# Reshaping a nanobody against a Marinomonas DinB-like protein

A tyrosine on a helical face, flanked by leucine, isoleucine and polar side chains, was the landmark of this site. The target was a DinB-like domain-containing protein from an unclassified Marinomonas, possibly just one domain of it.

Target sequence: MLPIIKGNLESLKQAKEVVERLSDAAYTHVHQPYMQSSIGQHLRHIIDNYFALIQGLEKGHIDYNWRRRGAPVEHSRNTALAEIDELYQWLINLNESDIEQKLSLVSEVCLAETQSDFATSNLHRELIFVASHSIHHIAIISMNMRLQDIEVPAHFGLAPATATFLRQQDN

Starting nanobody: EVQLVESGGGLVQAGGSLRLSCAASGSLSGTFAVGWYRQAPGKQRVVVASIFYGRKAYYSNSVKGRFTISRDNAKNTVYLQMNSLKPEDTAVYYCWLLDDDLDEYWGQGTQVTVSS

Predicted starting complex, target first:
């Protein structure tokens, strides 16, 4: 297994553990003023990026602007679990030729106005991006869980380099 | 930790059938996925079929409708039934297991040769 496939599977295992630890109320709670979105909305964001890759591999083009805002996954834990399982199956069945496939992409890149930009890439590079972006959302989810007095597993939302640093501290 | 031993490979004529078996030294219960890969001469190792825990089996497009993966948890064995074999199916076939910690385990491989 390529390290990047393992890393993406590890990120999705954290996302699944989040969903499994929550009540339905906690999953949809927006803890204002500290949080502007629910855990379910962050999970949908993670999952949408992977579906963008699936569609992108089929079409040769990744549209990161595609967002399922308000979809059932934002408020249905069972939907989130089913979608994560679909992503697992997709990841474990990728071949090296799929990983090396050249792709174009589009994403919004400006904060003050609506502006998209285009780039060329490959699936390997985009799997690195999506794994890293998923860790960002899991870190925000972990803060949301702590604000709700929900126990957060050790190392949730840690970047790979931080996890390596912490293991080296155990000398 | 988990050892995988393939059997059932051999020489077969085009249109024939073979059944591959993979005996696991540990329980298949609680595995993340099991599957079969193949490597043709001069080519990369590629997925043939897999079972993700609790889900429908996956098949590559080249084998859909001809091959069937199954597992027997009581015997800790994974099977690949290969029907309507073609010369392009000639390869070394590897049993593959992914455990719940995402550690991979591979068999030594079994040769399948399909003659015209």
């Amino acid at each position: 297994m390529l390290p990047i496939i393992k890393g993406n599977l590890e990120s999705l295992k954290q996302a699944k553990e989040v969903v499994e630890r929550l009540s339905d109320a906690a999953y949809t709670h927006v803890h204002q003023p500290y949080m502007q979105s629910s855990i379910g909305q962050h999970l949908r964001h993670i999952i949408d990026n992977y579906f963008a890759l699936i569609q992108g591999l089929e079409k040769g083009h990744i549209d990161y602007n595609w967002r399922r805002r308000g979809a059932p996954v934002e408020h249905s834990r069972n939907t989130a679990l089913a979608e994560i399982d679909e992503l697992y199956q997709w990841l474990i069945n990728l071949n090296e030729s799929d990983i090396e496939q050249k792709l174009s992409l589009v994403s919004e890149v400006c904060l003050a106005e609506t502006q998209s930009d285009f780039a060329t890439s490959n699936l390997h590079r985009e799997l690195i991006f999506v794994a890293s972006h998923s860790i960002h959302h899991i870190a925000i989810i972990s803060m949301n869980m702590r604000l709700q007095d929900i126990e957060v597993p050790a190392h949730f939302g840690l970047a790979p380099a931080t996890a390596t640093f912490l293991r080296q501290q155990d000398n | 930790e988990v050892q995988l031993v393939e059997s059932g490979g051999g020489l077969v004529q085009a249109g024939g059938s073979l059944r591959l078996s993979c005996a696991a030294s540990g329980s298949l219960s609680g595995t993340f996925a099991v599957g079969w890969y193949r490597q043709a001469p001069g080519k990369q190792r590629v997925v043939v079929a897999s079972i993700f825990y609790g889900r429908k089996a996956y098949y590559s497009n080249s084998v859909k409708g001809r091959f069937t993966i199954s597992r027997d948890n009581a015997k800790n064995t994974v099977y690949l039934q290969m029907n309507s074999l073609k010369p392009e199916d000639t390869a070394v076939y590897y049993c593959w297991l992914l455990d719940d910690d995402l550690d991979e385990y591979w068999g030594q491989g079994t040769q399948v040769t399909v003659s015209s």

Structures and outcomes alike were computed from models of the interface, not measured. Numbering runs sequentially along each chain, without an antibody scheme. Each mutant of the binder was compared with the parent sequence, the best design up to that point.

## p.Gly54Ser + p.Asp99Thr

Neither Gly54 in CDR2 nor Asp99 in CDR3 touched the target steadily. Predicted engagement intensified, and the mutant became the parent sequence. The new residues made no steady contact either, while binder Phe52 gained target Gln89 and binder Asp103 lost its salt bridge to target Lys6. These contacts did not explain the gain.

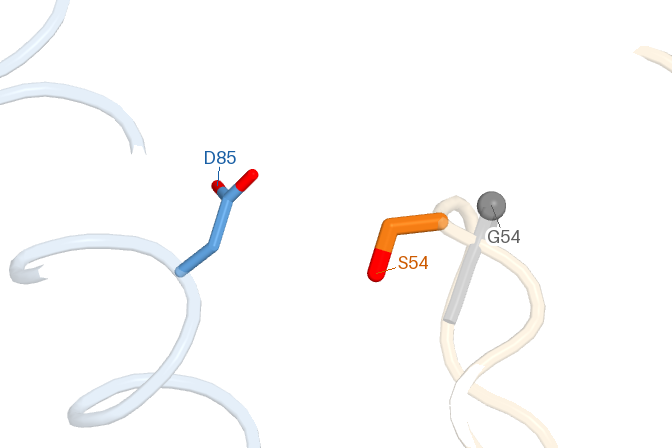
The p.Gly54Ser swap near target Asp85, with the old side chain gray, the new one orange and target residues blue. Each close-up shows one of several predicted models, with close polar atoms joined by dashes; the discussion ignores those that don't recur across predictions.

## p.Ser50Leu + p.Tyr58Trp

In CDR2, Ser50 hydrogen-bonded to target Asn93, and Tyr58 packed against the same residue. Modelled binding fell far below that of the parent sequence. The mutant could not be placed reliably on the target. Two bulkier side chains may have crowded Asn93, though neither could be blamed alone.

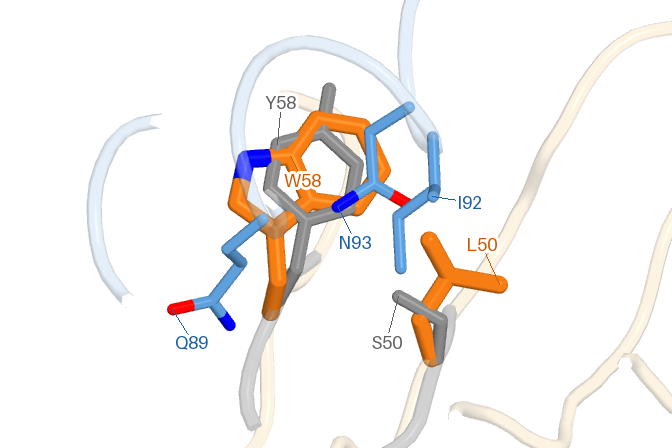
The p.Ser50Leu + p.Tyr58Trp mutant laid onto the earlier pose, with target Gln89, Ile92 and Asn93.

## p.Lys56Arg

Lys56 in CDR2 lay against target Gln89 and made a backbone hydrogen bond with it. The swap was predicted to make a much looser binder. Arg56 formed a salt bridge with target Glu86 but lost that backbone bond, and framework Val46 and Val47 let go of target Asn95. The new charge pair apparently did not repay those losses.

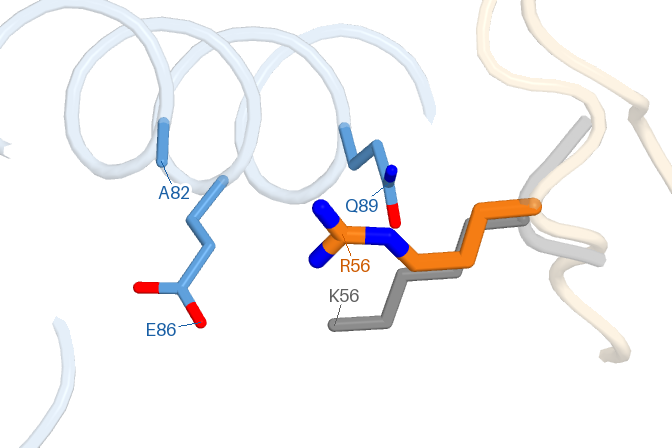
The p.Lys56Arg swap with target Ala82, Glu86 and Gln89.

## p.Phe32Asn + p.Leu98Tyr

Phe32 in CDR1 rested on target Tyr88, and Leu98 in CDR3 on target Met1. The computed outlook was strongly negative. Asn32 still met Tyr88, and Tyr98 reached Met1, Leu9 and Ile92, so contacts had not simply vanished. A polar amide may have suited this greasy patch poorly, but the swaps were not separated.

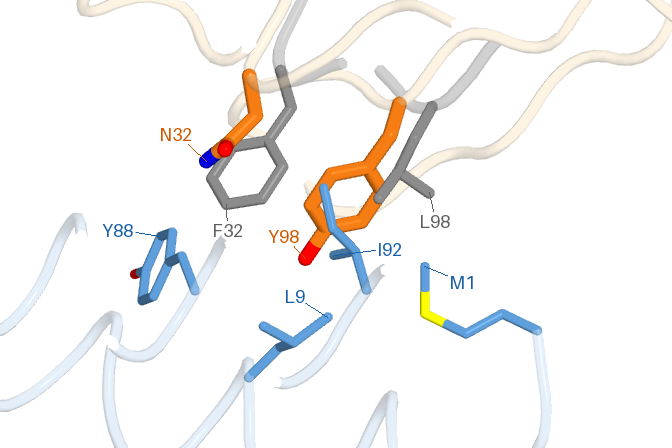
The p.Phe32Asn + p.Leu98Tyr swaps with target Met1, Leu9, Tyr88 and Ile92.

## p.Lys56Ile + p.Ala57Asp

Lys56 held target Gln89 by packing and a backbone bond, while its CDR2 neighbour Ala57 only grazed it. Predicted engagement waned. Ile56 kept the packing without the bond, and Asp57 remained peripheral. Removing a positive charge and adding a negative one may also have been unwelcome near the target's acidic Asp85 and Glu86.

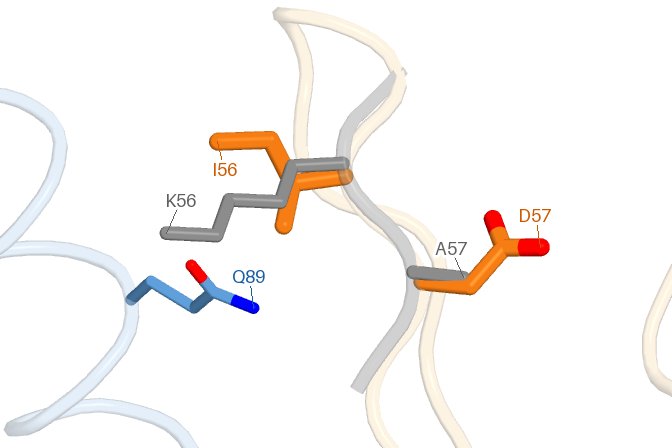
The p.Lys56Ile + p.Ala57Asp swaps beside target Gln89.

## p.Phe52Leu

Phe52 in CDR2 covered target Asp85, Tyr88 and Gln89. The mutant outperformed the parent sequence in predicted binding and replaced it. Leu52 packed on Tyr88, Gln89 and Ile92. Binder Phe32 now reached target Leu9 and Lys13, and binder Tyr53 hydrogen-bonded to target Lys16. A smaller hydrophobe probably let the neighbouring residues settle closer.

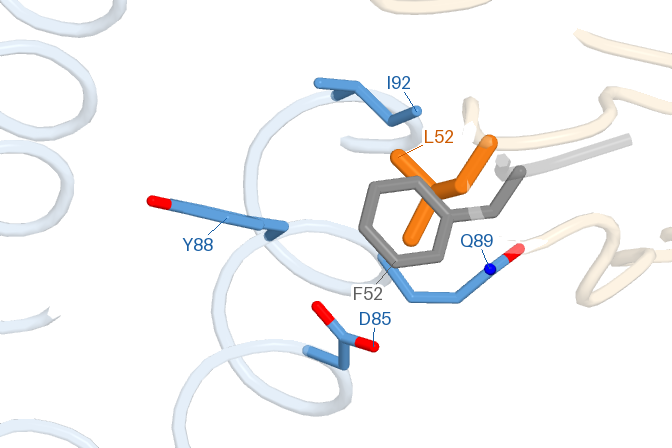
The p.Phe52Leu swap with target Asp85, Tyr88, Gln89 and Ile92.

## p.Ser50Asn + p.Ser54Arg

Ser50 hydrogen-bonded to target Asn93, and Ser54 by now did the same with target Asp85. Together the swaps were predicted to loosen binding greatly. Asn50 preserved its bond, but Arg54 found no steady partner, and binder Asp100 lost its salt bridge to target Lys13. Arginine was perhaps too long to replace serine's short-range bond.

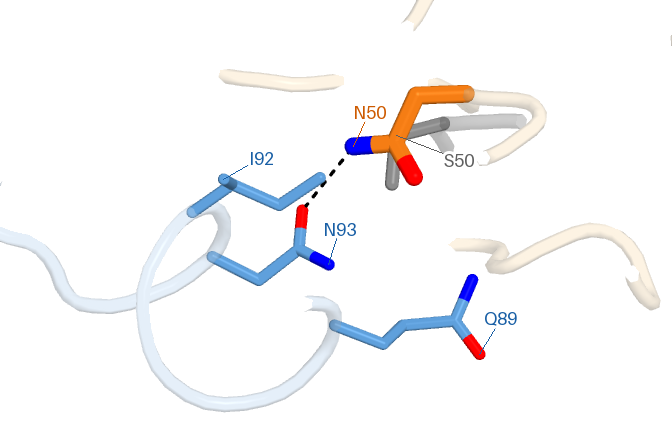
The p.Ser50Asn swap of this pair, with target Gln89, Ile92 and Asn93.

## p.Ser50Met

Here the serine bonded to target Asn93 was changed alone. The modelled outlook was sharply negative. Met50 gave up the hydrogen bond and packed on target Gln89 and Ile92, both of which binder Leu52 lost. Methionine seemed to take its neighbour's space while abandoning a polar partner.

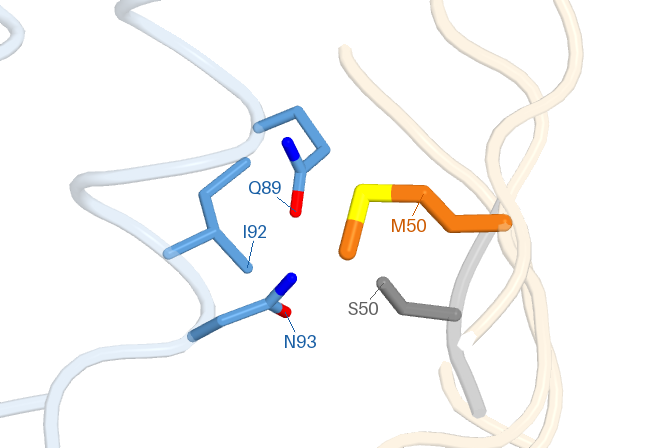
The p.Ser50Met swap with target Gln89, Ile92 and Asn93.

## p.Tyr53Asn

Tyr53 in CDR2 hydrogen-bonded to target Lys16 and Asp85 and leaned on Tyr88. Predicted engagement persisted about unchanged, and the parent sequence was kept. Asn53 made no steady contact, but binder Ser50 gained hydrogen bonds to target Gln89. Either these compensated or the tyrosine contributed less than its contacts implied.

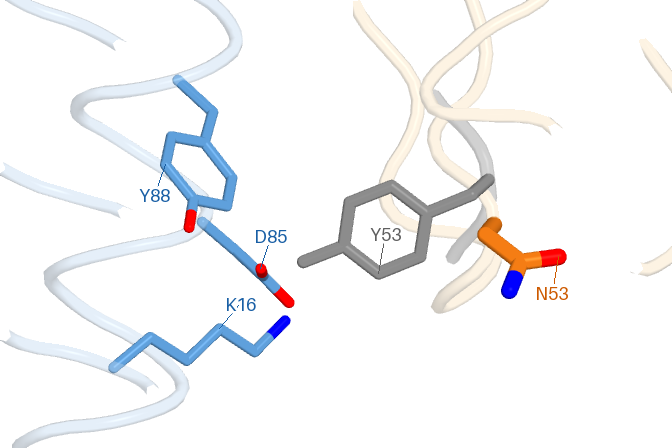
The p.Tyr53Asn swap with target Lys16, Asp85 and Tyr88.

## p.Tyr58Glu + p.Leu102Phe

Tyr58 lay across target Gln89 and Asn93, while Leu102 in CDR3 packed on target Lys6, Leu9 and Lys13. The mutant underperformed the parent sequence in computed binding. Phe102 added target Glu10, but Glu58 lost Asn93, and binder Tyr53 and Ser54 lost their bonds to target Asp85. Those losses plausibly outweighed the wider packing, whichever swap caused them.

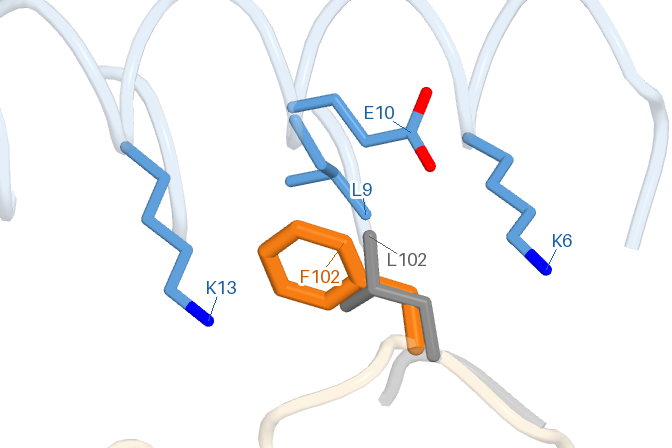
The p.Leu102Phe swap of this pair, with target Lys6, Leu9, Glu10 and Lys13.

## p.Leu52Ser

Leu52 nestled against target Tyr88, Gln89 and Ile92. The swap was expected to give a far looser binder. Ser52 hydrogen-bonded to Gln89 but left Tyr88 and Ile92, and binder Phe32 slipped off target Leu9 and Lys13. Smaller was evidently not enough, and the position seemed to need a hydrophobic side chain.

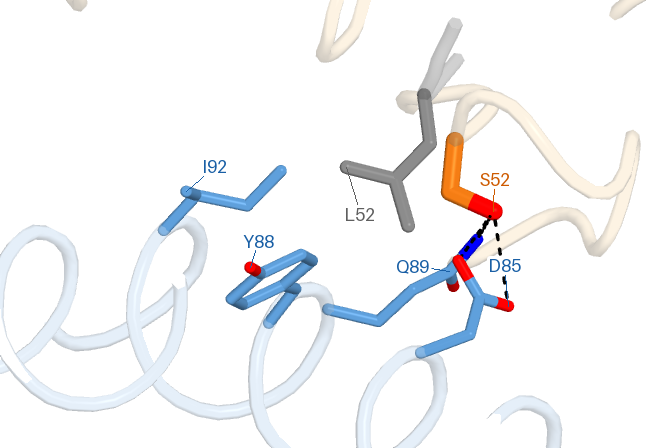
The p.Leu52Ser swap with target Asp85, Tyr88, Gln89 and Ile92.

## p.Ser50Asn

Asparagine again replaced the serine bonded to target Asn93, now on its own. The predicted outlook was neutral, and the parent sequence stayed. Asn50 kept the hydrogen bond, suggesting that a compact polar side chain sufficed. This pointed to Arg54, alone or in combination, as the source of the earlier pair's loss.

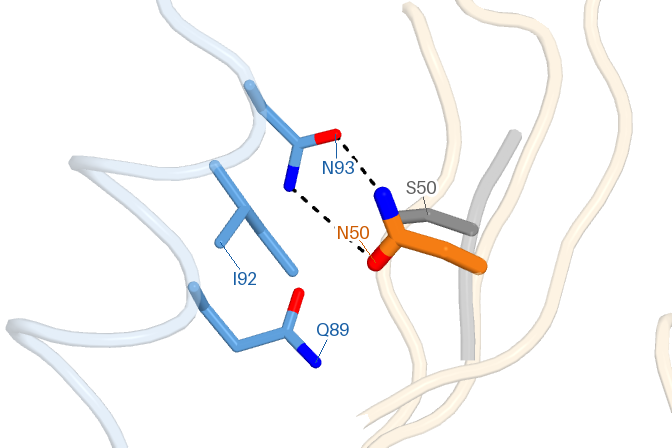
The lone p.Ser50Asn swap with target Gln89, Ile92 and Asn93.

## p.Phe32Leu + p.Ser50Gly

Phe32 spanned target Leu9, Lys13 and Tyr88, and Ser50 bonded to target Asn93. Modelled engagement waned steeply. The pose shifted, with Leu32 retaining only Tyr88 and Gly50 making a backbone bond to Asn93. Binder Tyr53 lost its bonds to target Lys16 and Asp85. Trimming both side chains may have removed supports that set the binder's orientation.

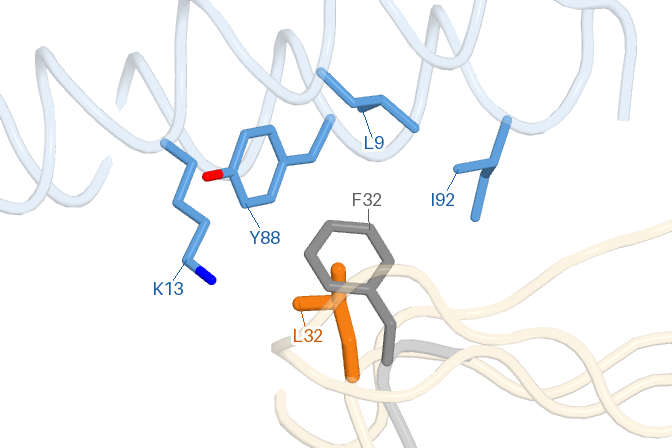
The p.Phe32Leu swap of this pair, with target Leu9, Lys13, Tyr88 and Ile92.

## p.Lys56Arg + p.Ala57Ile

At this stage Lys56 only brushed target Glu86 and Gln89, and Ala57 scarcely met Gln89. The mutant outperformed the parent sequence in predicted binding and was carried forward. Arg56 packed on Glu86 and Gln89, and Ile57 made a backbone hydrogen bond to Gln89, while binder Leu52 traded Gln89 and Ile92 for Asp85.

The β-branched isoleucine may have steadied the backbone. Still, arginine's earlier failure came with both Phe52 and Ala57 in place, so Ile57 could not take sole credit for the reversal.

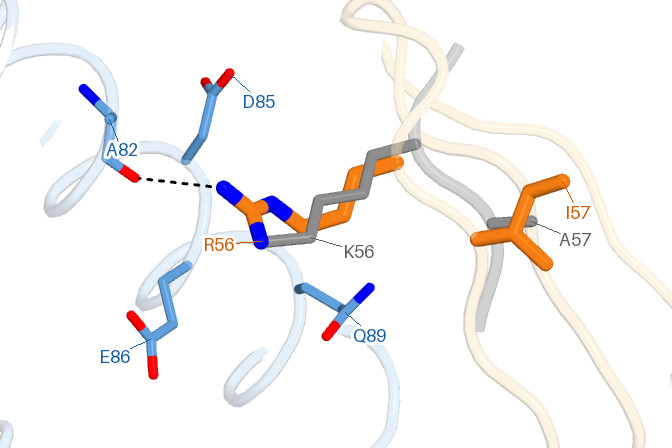
The p.Lys56Arg + p.Ala57Ile swaps with target Ala82, Asp85, Glu86 and Gln89.

## p.Phe32Pro

Phe32 now packed on target Leu9 and Tyr88. Proline was predicted to make a much looser binder. It hardly reached Tyr88, binder Tyr53 lost target Asp85 and Tyr88, and binder Val47 lost its backbone bond to target Asn95. Like asparagine and leucine, proline probably lacked the reach of the aromatic ring, and it may also have constrained CDR1.

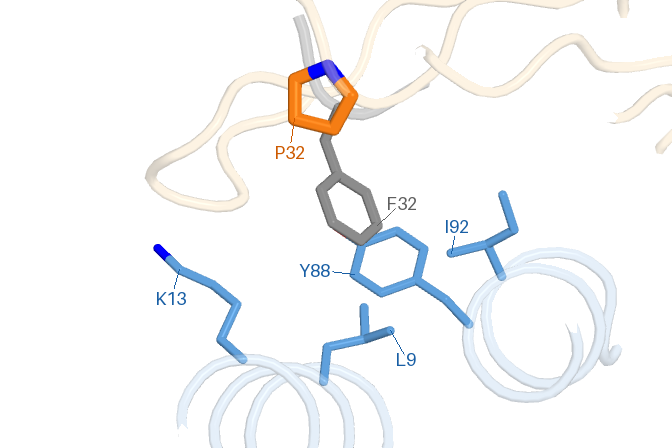
The p.Phe32Pro swap with target Leu9, Lys13, Tyr88 and Ile92.

## The resulting design

The best design carried p.Phe52Leu + p.Gly54Ser + p.Lys56Arg + p.Ala57Ile + p.Asp99Thr. Its interface was confidently modelled, and its predicted binding was far better than that of the start.

Final nanobody: EVQLVESGGGLVQAGGSLRLSCAASGSLSGTFAVGWYRQAPGKQRVVVASILYSRRIYYSNSVKGRFTISRDNAKNTVYLQMNSLKPEDTAVYYCWLLTDDLDEYWGQGTQVTVSS

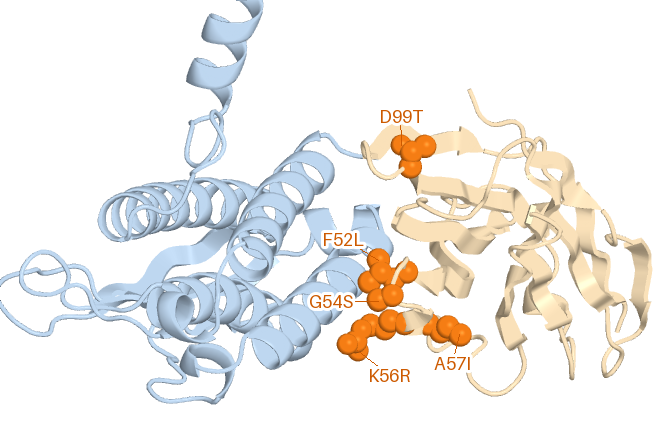
The whole final complex, with the target pale blue, the binder pale orange and side chains differing from the start as orange spheres.

## What this target wants from a binder

Around target Tyr88 and Leu9, the predictions favored hydrophobic cover from binder positions 32 and 52. Every mutant lacking Phe32 fared much worse, although only proline was tested alone. At 52, leucine beat phenylalanine, and serine was costly.

Toward target Asn93, they favored a compact hydrogen-bonding residue at 50, serine or asparagine, with Tyr58 alongside. Near target Asp85, Glu86 and Gln89, they favored Ser54 and the Arg56–Ile57 pair on the Leu52 background. Tyr53 was replaceable despite its contacts.

The models also placed binder Val46 and Val47 at target Asn95, Leu98 and Glu104 at Met1, and Asp100 and Leu102 at Lys13, though none was changed alone.

The predictions argued against bulky hydrophobes at 50, a small polar residue at 52 and, on evidence from paired swaps only, arginine at 54 or acids at 57 and 58. A new salt bridge or broader packing was no guarantee of better predicted binding.